The target is large ribosomal subunit protein bL21.

Target sequence: MVYAVVRAGGRQEKVEVGTIVTMDRVKDGENGTIELAAVLLVDGDKITSDAKSLSKVTVTATVLEDLRGPKIVIQKFKNKTGYKKRQGHRQELTRVKIIGIK

Starting nanobody, numbered sequentially along the chain: EVQLLESGGGEVQPGGSLRLSCAASGFTISTYAMSWYRQAPGKQREWVSHIDKRGYTFYAESVKGRFTISRDNAKNTLYLQMSSLRAEDTAVYYCAREGLSGGRFETVWGQGTLVTVKP

Structure prediction before any mutation:
């Protein structure tokens, strides 16, 4: 069984072929694919974690959808002035499917 | 209502061929990424093939060169042409729609069609 840990934006995600991952918005390449950086590869009992060996690892994904994360509302209170502030924000995201780990 | 209906499964000898179909209703197939998955007895469901909205196709390494995914937008139908079938291809095959519904990502599954490759 082969799986990898990849960097998807600011997070690490455990993936195998077919895993769907949500990450910060990205544009796909010419063939509708992107590559993700592996920080760990596990192939049965073999574990690869050194940077030299990992540079040879290719984790390929295809873009499924661009989407926005849930709206969050940030409330702030400052000192004893009764100040209130609300801000709306949605993170721009891309959902991808892992199609290859080599 | 959104529905996916798989068909075309059956028994086949090793080296044989089958064509699976997935008739879609309640949505336009070309506006979503579509996939085939399979589940052998006692195993987890695994991804087999994927066609994206632009028509790019992708395959699991175990089926690359033997299976071909396609779609017919006029018939609103997804296909999986399987050839050079092997015993390890025996599974229930599922059609899946992968994309946004009401602003949320979700996967819609069909009921499955059984493929049996007899030794």
């Amino acid at each position: 069984m082969v799986y990898a840990v990849v960097r998807a934006g600011g997070r690490q995600e455990k993936v195998e072929v077919g895993t769907i991952v949500t990450m910060d918005r990205v544009k796909d390449g010419e063939n509708g694919t992107i590559e993700l950086a592996a920080v760990l590869l596990v192939d049965g009992d073999k574990i690869t974690s050194d940077a030299k060996s990992l540079s040879k690892v290719t984790v390929t994904a295809t873009v499924l959808e661009d989407l926005r994360g849930p709206k969050i509302v940030i409330q702030k209170f400052k000192n004893k002035t009764g100040y209130k502030k609300r801000q709306g924000h949605r993170q721009e995201l891309t959902r991808v499917k892992i199609i290859g780990i080599k | 209502e959104v529905q996916l209906l798989e068909s075309g499964g059956g028994e086949v000898q090793p080296g044989g061929s089958l064509r699976l179909s997935c008739a879609a209703s309640g949505f336009t197939i070309s506006t979503y990424a579509m996939s085939w998955y399979r589940q052998a007895p006692g195993k987890q469901r695994e991804w087999v093939s994927h066609i994206d909205k632009r028509g790019y196709t992708f395959y699991a390494e175990s089926v690359k060169g033997r299976f071909t995914i396609s779609r017919d937008n006029a018939k609103n139908t997804l296909y999986l042409q399987m050839s050079s079938l092997r015993a390890e291809d025996t599974a229930v095959y599922y059609c899946a729609r992968e994309g946004l519904s009401g602003g949320r990502f979700e996967t819609v599954w069909g009921q499955g069609t059984l493929v049996t490759v007899k030794p």

All structures and outcomes here are computed predictions, and none comes from an assay.

What does T31S/F58Y/R104E do to the starting nanobody? The mutant is predicted to bind worse, so the start remains the template, the best design so far. Binder positions 31 and 104 have no stable contact before or after. In CDR2, F58 rests against target T33, T62 and I99, and tyrosine keeps these contacts while adding a hydrogen bond to the backbone of target N31. An extra hydrogen bond thus guarantees no gain, though the contacts do not explain the loss.

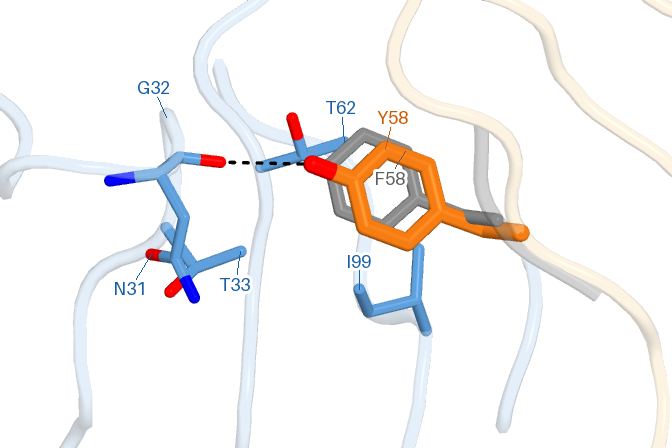
F58Y beside target N31, T33, T62 and I99, with the old side chain gray, the new one orange and target residues blue. Throughout, dashed lines are the polar contacts of just the one model drawn; the text goes by what most predictions agree on, which may be fewer bonds.

How about F58Q/E98Y/L100N? The modelled interface deteriorates sharply, and the nanobody can no longer be placed reliably. Besides removing the F58 ring, these substitutions take away the charge that pairs binder E98 with target K97 and the leucine that lies against target E65. Any of these losses could be responsible.

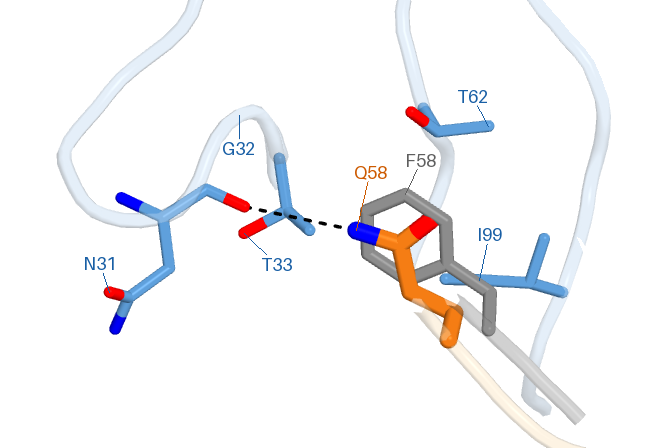
F58Q with target T33, T62 and I99.

Does a single added hydroxyl, F105Y, matter? It is predicted to be severely damaging. In the template, this CDR3 phenylalanine sits among target I20, L64, E65 and R95, where two aliphatic side chains and the stems of two charged ones offer a greasy surface. The mutant has no dependable pose, but a plausible inference is that the hydroxyl lacks either room or a partner there.

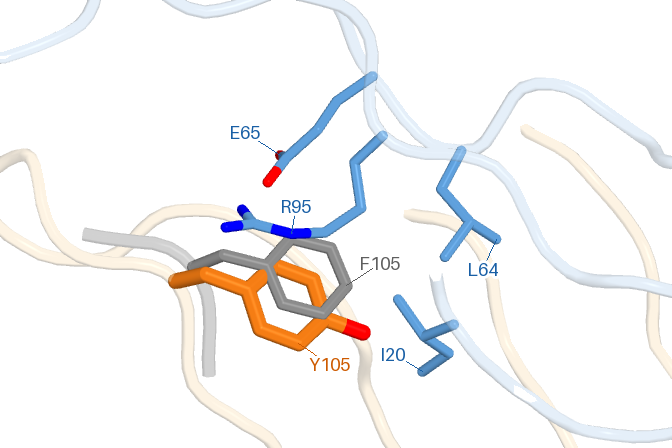
F105Y among target I20, L64, E65 and R95.

What should we expect from F58Q/L100Y/F105D? This mutant is far inferior by the score, and its binding mode is uncertain. Both contacting phenylalanines become polar, and a larger ring replaces the leucine beside target E65. Aspartate at binder position 105 would face target L64 and the like charge of E65, probably a poor match, although its effect is not isolated.

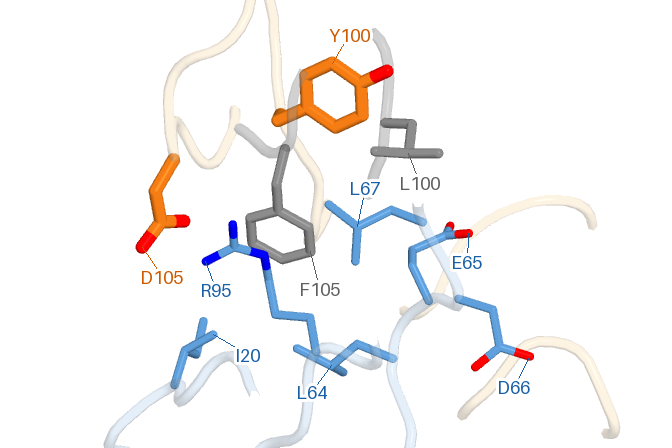
L100Y and F105D laid onto the template's pose, near target I20, L64, E65 and R95.

Suppose the new side chains are all hydrophobic, as in Y56W/F58L/L100P? Predicted binding is much worse, with no trustworthy placement. Tryptophan lacks the hydroxyl of binder Y56, a residue that hydrogen-bonds to the target's E30 backbone and lies along N31 and G32. Leucine gives up the flat face of F58, and proline restricts the CDR3 backbone. Shape seems to count as well as hydrophobicity.

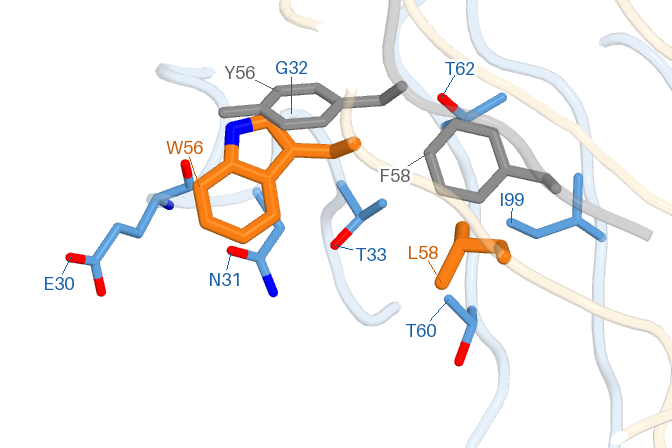
F58L and Y56W with target E30, N31, G32, T62 and I99.

What happens when A33Y/G99Y/L100H brings rings into CDR1 and CDR3? Affinity is expected to fall steeply. Binder A33 only grazes target L64, as G99 does target E65, while L100 leans more fully on E65. A light contact need not mean spare room, and the tyrosines may crowd the site, though the model settles on no arrangement that could confirm it.

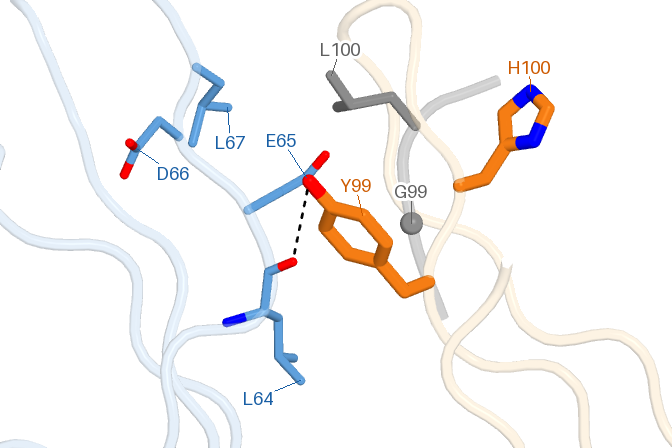
L100H and G99Y beside target L64, E65, D66 and L67.

And T107I on its own? It is predicted to be tolerated, with essentially no change, and the template stays. The CDR3 threonine has no lasting contact, while isoleucine just reaches target I20. The two aliphatic groups are compatible, but presumably meet too lightly to matter.

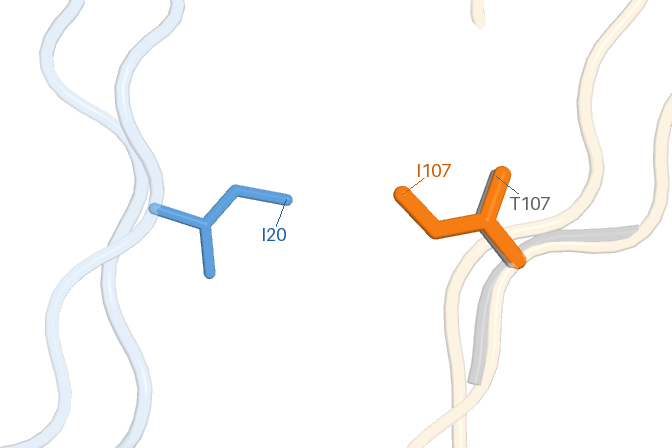
T107I near target I20.

How does CDR2 respond to H50Q/D52L/F58E? The mutant is predicted to bind far worse and finds no clear position. Binder H50 lightly contacts target T62, L64 and K97, and D52 brushes T62. Changing both while putting a charge where F58 covers target I99 probably spoils the fit to these strands, but the blame cannot be divided.

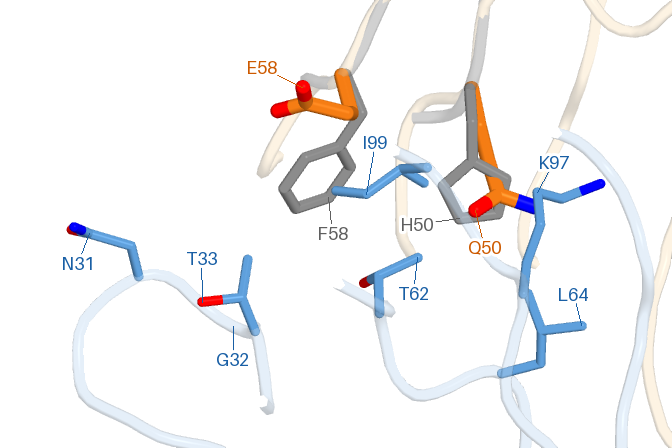
F58E and H50Q laid onto the template's pose, with target T33, T62, L64, K97 and I99.

What if a ring is traded for a positive charge, with Y56R? Expected affinity is about the same, and the substitution is not kept. Arginine still lies along target N31 and G32, and exchanges the hydrogen bond to the E30 backbone for a salt bridge with target D28. Binder F58 also gains contact with target G32. The gains and the loss appear to cancel.

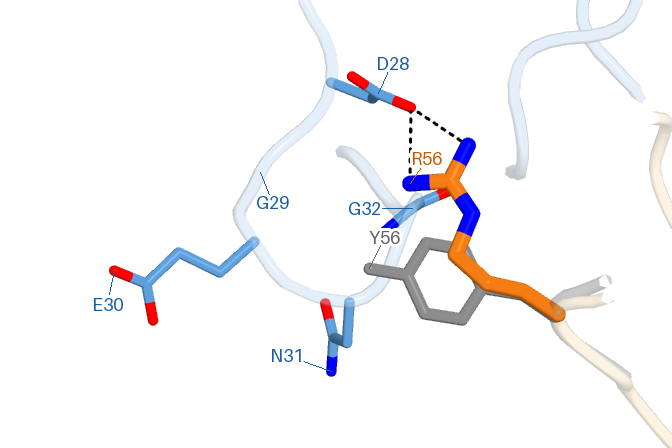
Y56R beside the target loop from D28 to G32.

Where does E98D/L100F/F105Y lead? The modelled interface deteriorates greatly, leaving no reliable pose. Aspartate keeps the charge of binder E98 but has less reach toward target K97, and phenylalanine adds bulk beside target E65. Since F105Y alone is already very damaging in the predictions, we learn little about the other two.

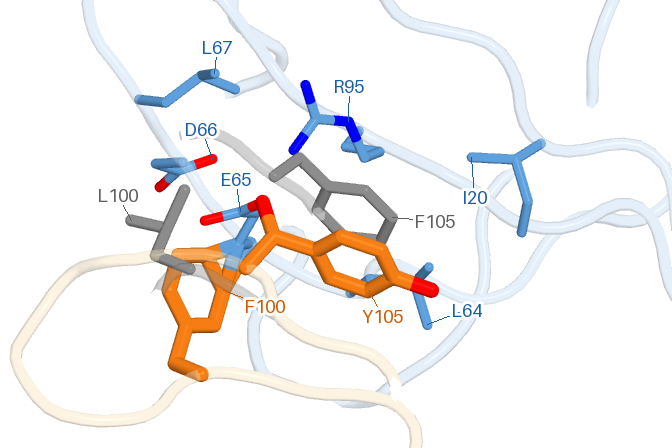
F105Y and L100F with target I20, L64, E65 and R95.

What comes of turning an acid into its amide, with D52N? This is predicted to be highly advantageous, and the mutant becomes the template. Where aspartate only brushes target T62, asparagine hydrogen-bonds to T62 and to the backbone of target N31. Nearby, binder R54, already paired with target D28, gains hydrogen bonds to the G29 and E30 backbone and settles against G32. An amide can donate hydrogen bonds where a carboxylate cannot, and shedding a negative charge may also help CDR2 approach this acidic loop.

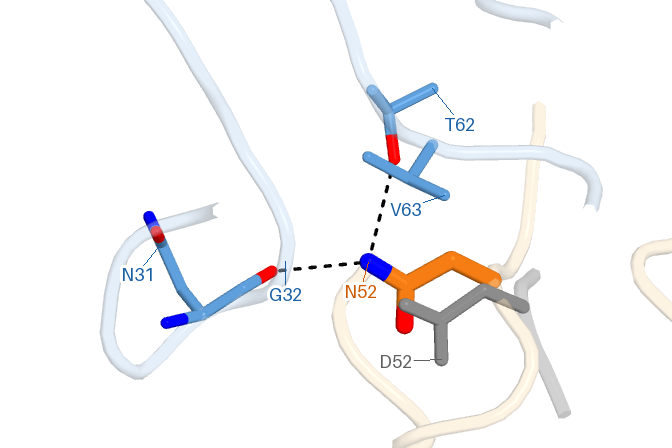
D52N with target N31, G32, T62 and V63.

With N52 in place, how does I29V/F105W/T107I fare? It is predicted to bind better, and all three substitutions join the template. Binder W105 holds on to target L64, E65 and R95 but gives up I20, which I107 now touches lightly. Binder E98 loses its packing against target L64, and position 29 has no stable contact either way. As T107I was neutral earlier, the broader ring is a tempting explanation, but no mutant isolates it.

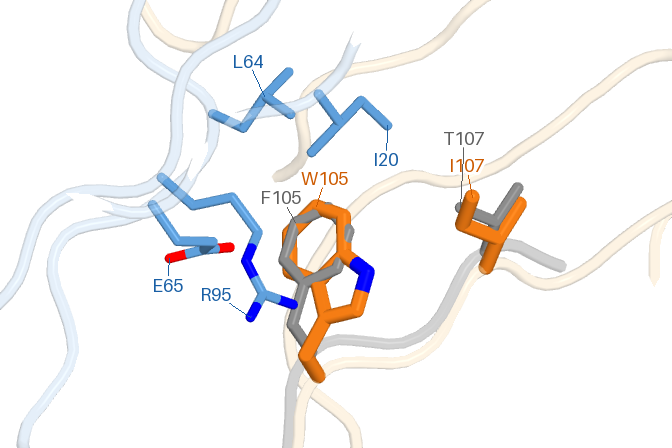
F105W and T107I beside target I20, L64, E65 and R95.

What about S35R, in CDR1? It is expected to reduce affinity drastically, and the complex becomes poorly defined. The small serine sits just within reach of target K97, the partner of binder Y37 and E98. Arginine would probably bring both crowding and a like charge to that lysine.

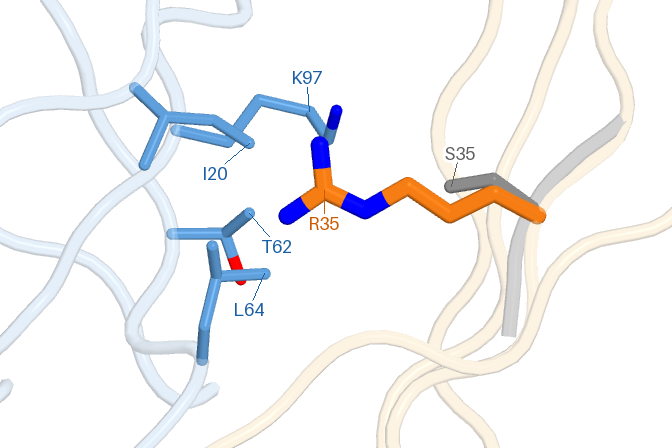
S35R laid onto the template's pose, near target I20, T62, L64 and K97.

Which way does F58Y/G102D/W105F move the design? It is inferior by the score. Binder F105 regains target I20, position 102 stays without a steady partner, and Y58 keeps target T33 and I99 but loses T62. Either that lost contact or the smaller ring at 105 could account for the decline.

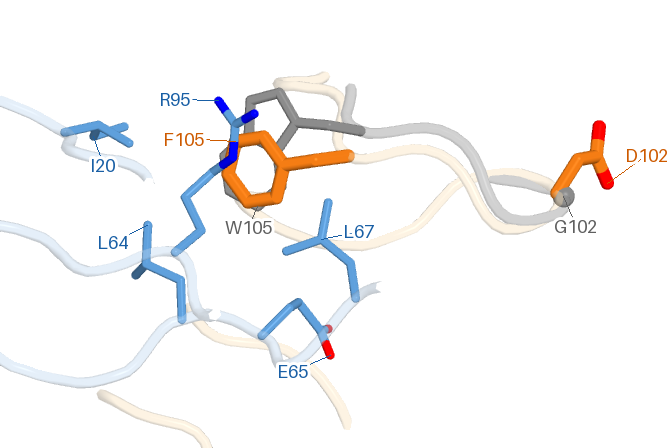
W105F and G102D with target I20, L64, E65, L67 and R95.

What follows from R54D/F58Y/G99P? The combination is predicted to be very damaging, with no credible pose. Binder R54 grips the target loop from D28 to G32, and aspartate would put an acid opposite D28. That repulsion is a likely contributor, although the added hydroxyl at 58 and a proline near target E65 may also play a part.

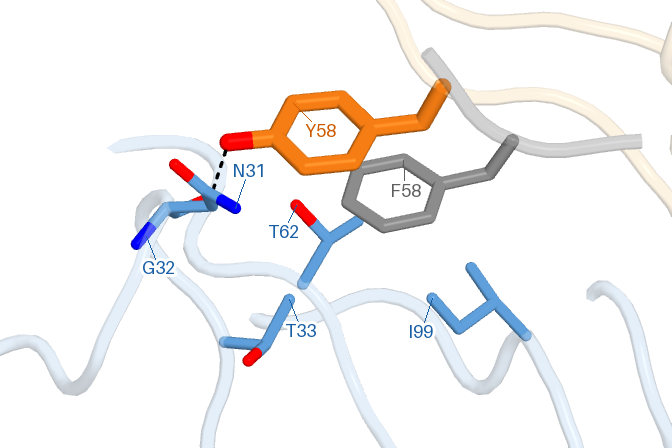
F58Y with target N31, G32, T33, T62 and I99.

What if the CDR2 replacements are neutral, as in K53Y/R54N/L100Y? Modelled binding is much worse, and the placement is unresolved. Neither the salt bridge from binder K53 to target E65 nor that from R54 to target D28 can survive, which suggests that these acids favor positive partners. L100Y also alters a contact with E65, so charge may not be the whole story.

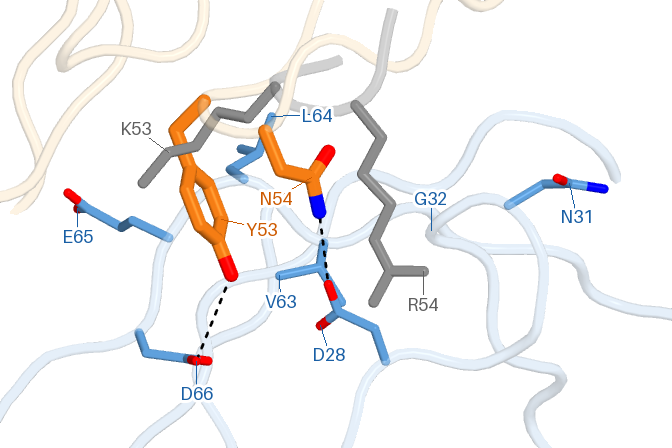
R54N and K53Y near target D28, N31, G32 and E65.

How does K53R/F58Y/I107T compare? It is far inferior to the template by the score, with no well-defined complex. Arginine keeps the charge facing target E65 but changes its shape, tyrosine adds a hydroxyl to the ring over target T33, T62 and I99, and threonine replaces the residue that grazes target I20. The template's contacts do not explain so large a drop from such mild changes.

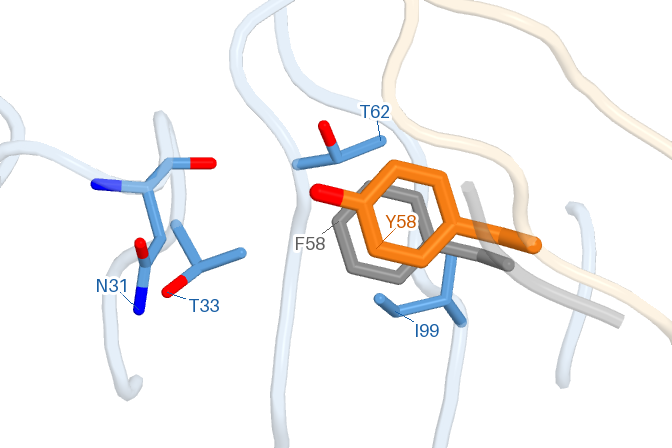
F58Y beside target N31, T33, T62 and I99.

The best design overall is therefore I29V/D52N/F105W/T107I, which has a confidently modelled interface and is predicted to bind far better than the start.

Final sequence: EVQLLESGGGEVQPGGSLRLSCAASGFTVSTYAMSWYRQAPGKQREWVSHINKRGYTFYAESVKGRFTISRDNAKNTLYLQMSSLRAEDTAVYYCAREGLSGGRWEIVWGQGTLVTVKP

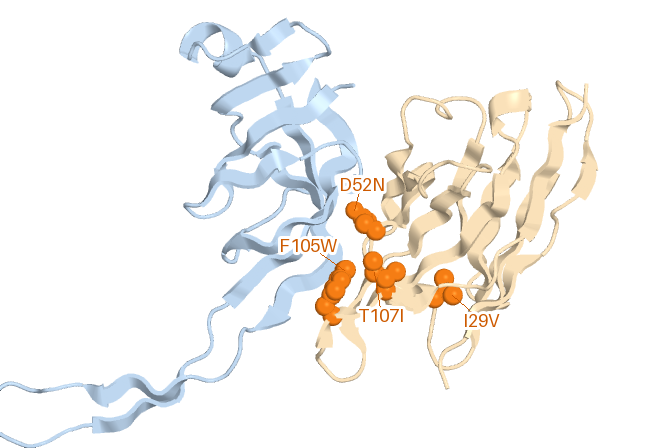
The final complex, with the target pale blue, the binder pale orange and the side chains that differ from the start as orange spheres.

What, then, does this target want from a binder? Along its loop from D28 to N31 and the neighboring T62, the predictions favor hydrogen-bond donors, most clearly asparagine over aspartate at binder position 52, together with arginine at 54. Binder position 56 accepts tyrosine or arginine, at least in the starting design. The favored design also matches charges, with binder R54 opposite target D28, K53 opposite E65, and E98, supported by a hydrogen bond from framework Y37, opposite K97.

Over the target's strands, the predictions favor rings. Binder F58 covers target T33, T62 and I99, and W105 covers L64, E65 and R95, with phenylalanine also workable at 105. Framework W47, H50 and the aliphatic L100 complete the binder's packing. The clearest things to avoid are tyrosine at 105 and arginine at 35, each predicted to be severely damaging alone. Every mutant that replaces K53, R54, F58, E98, G99 or L100 is also predicted to bind worse, so these binder residues are best retained, although each is changed only in combination with others.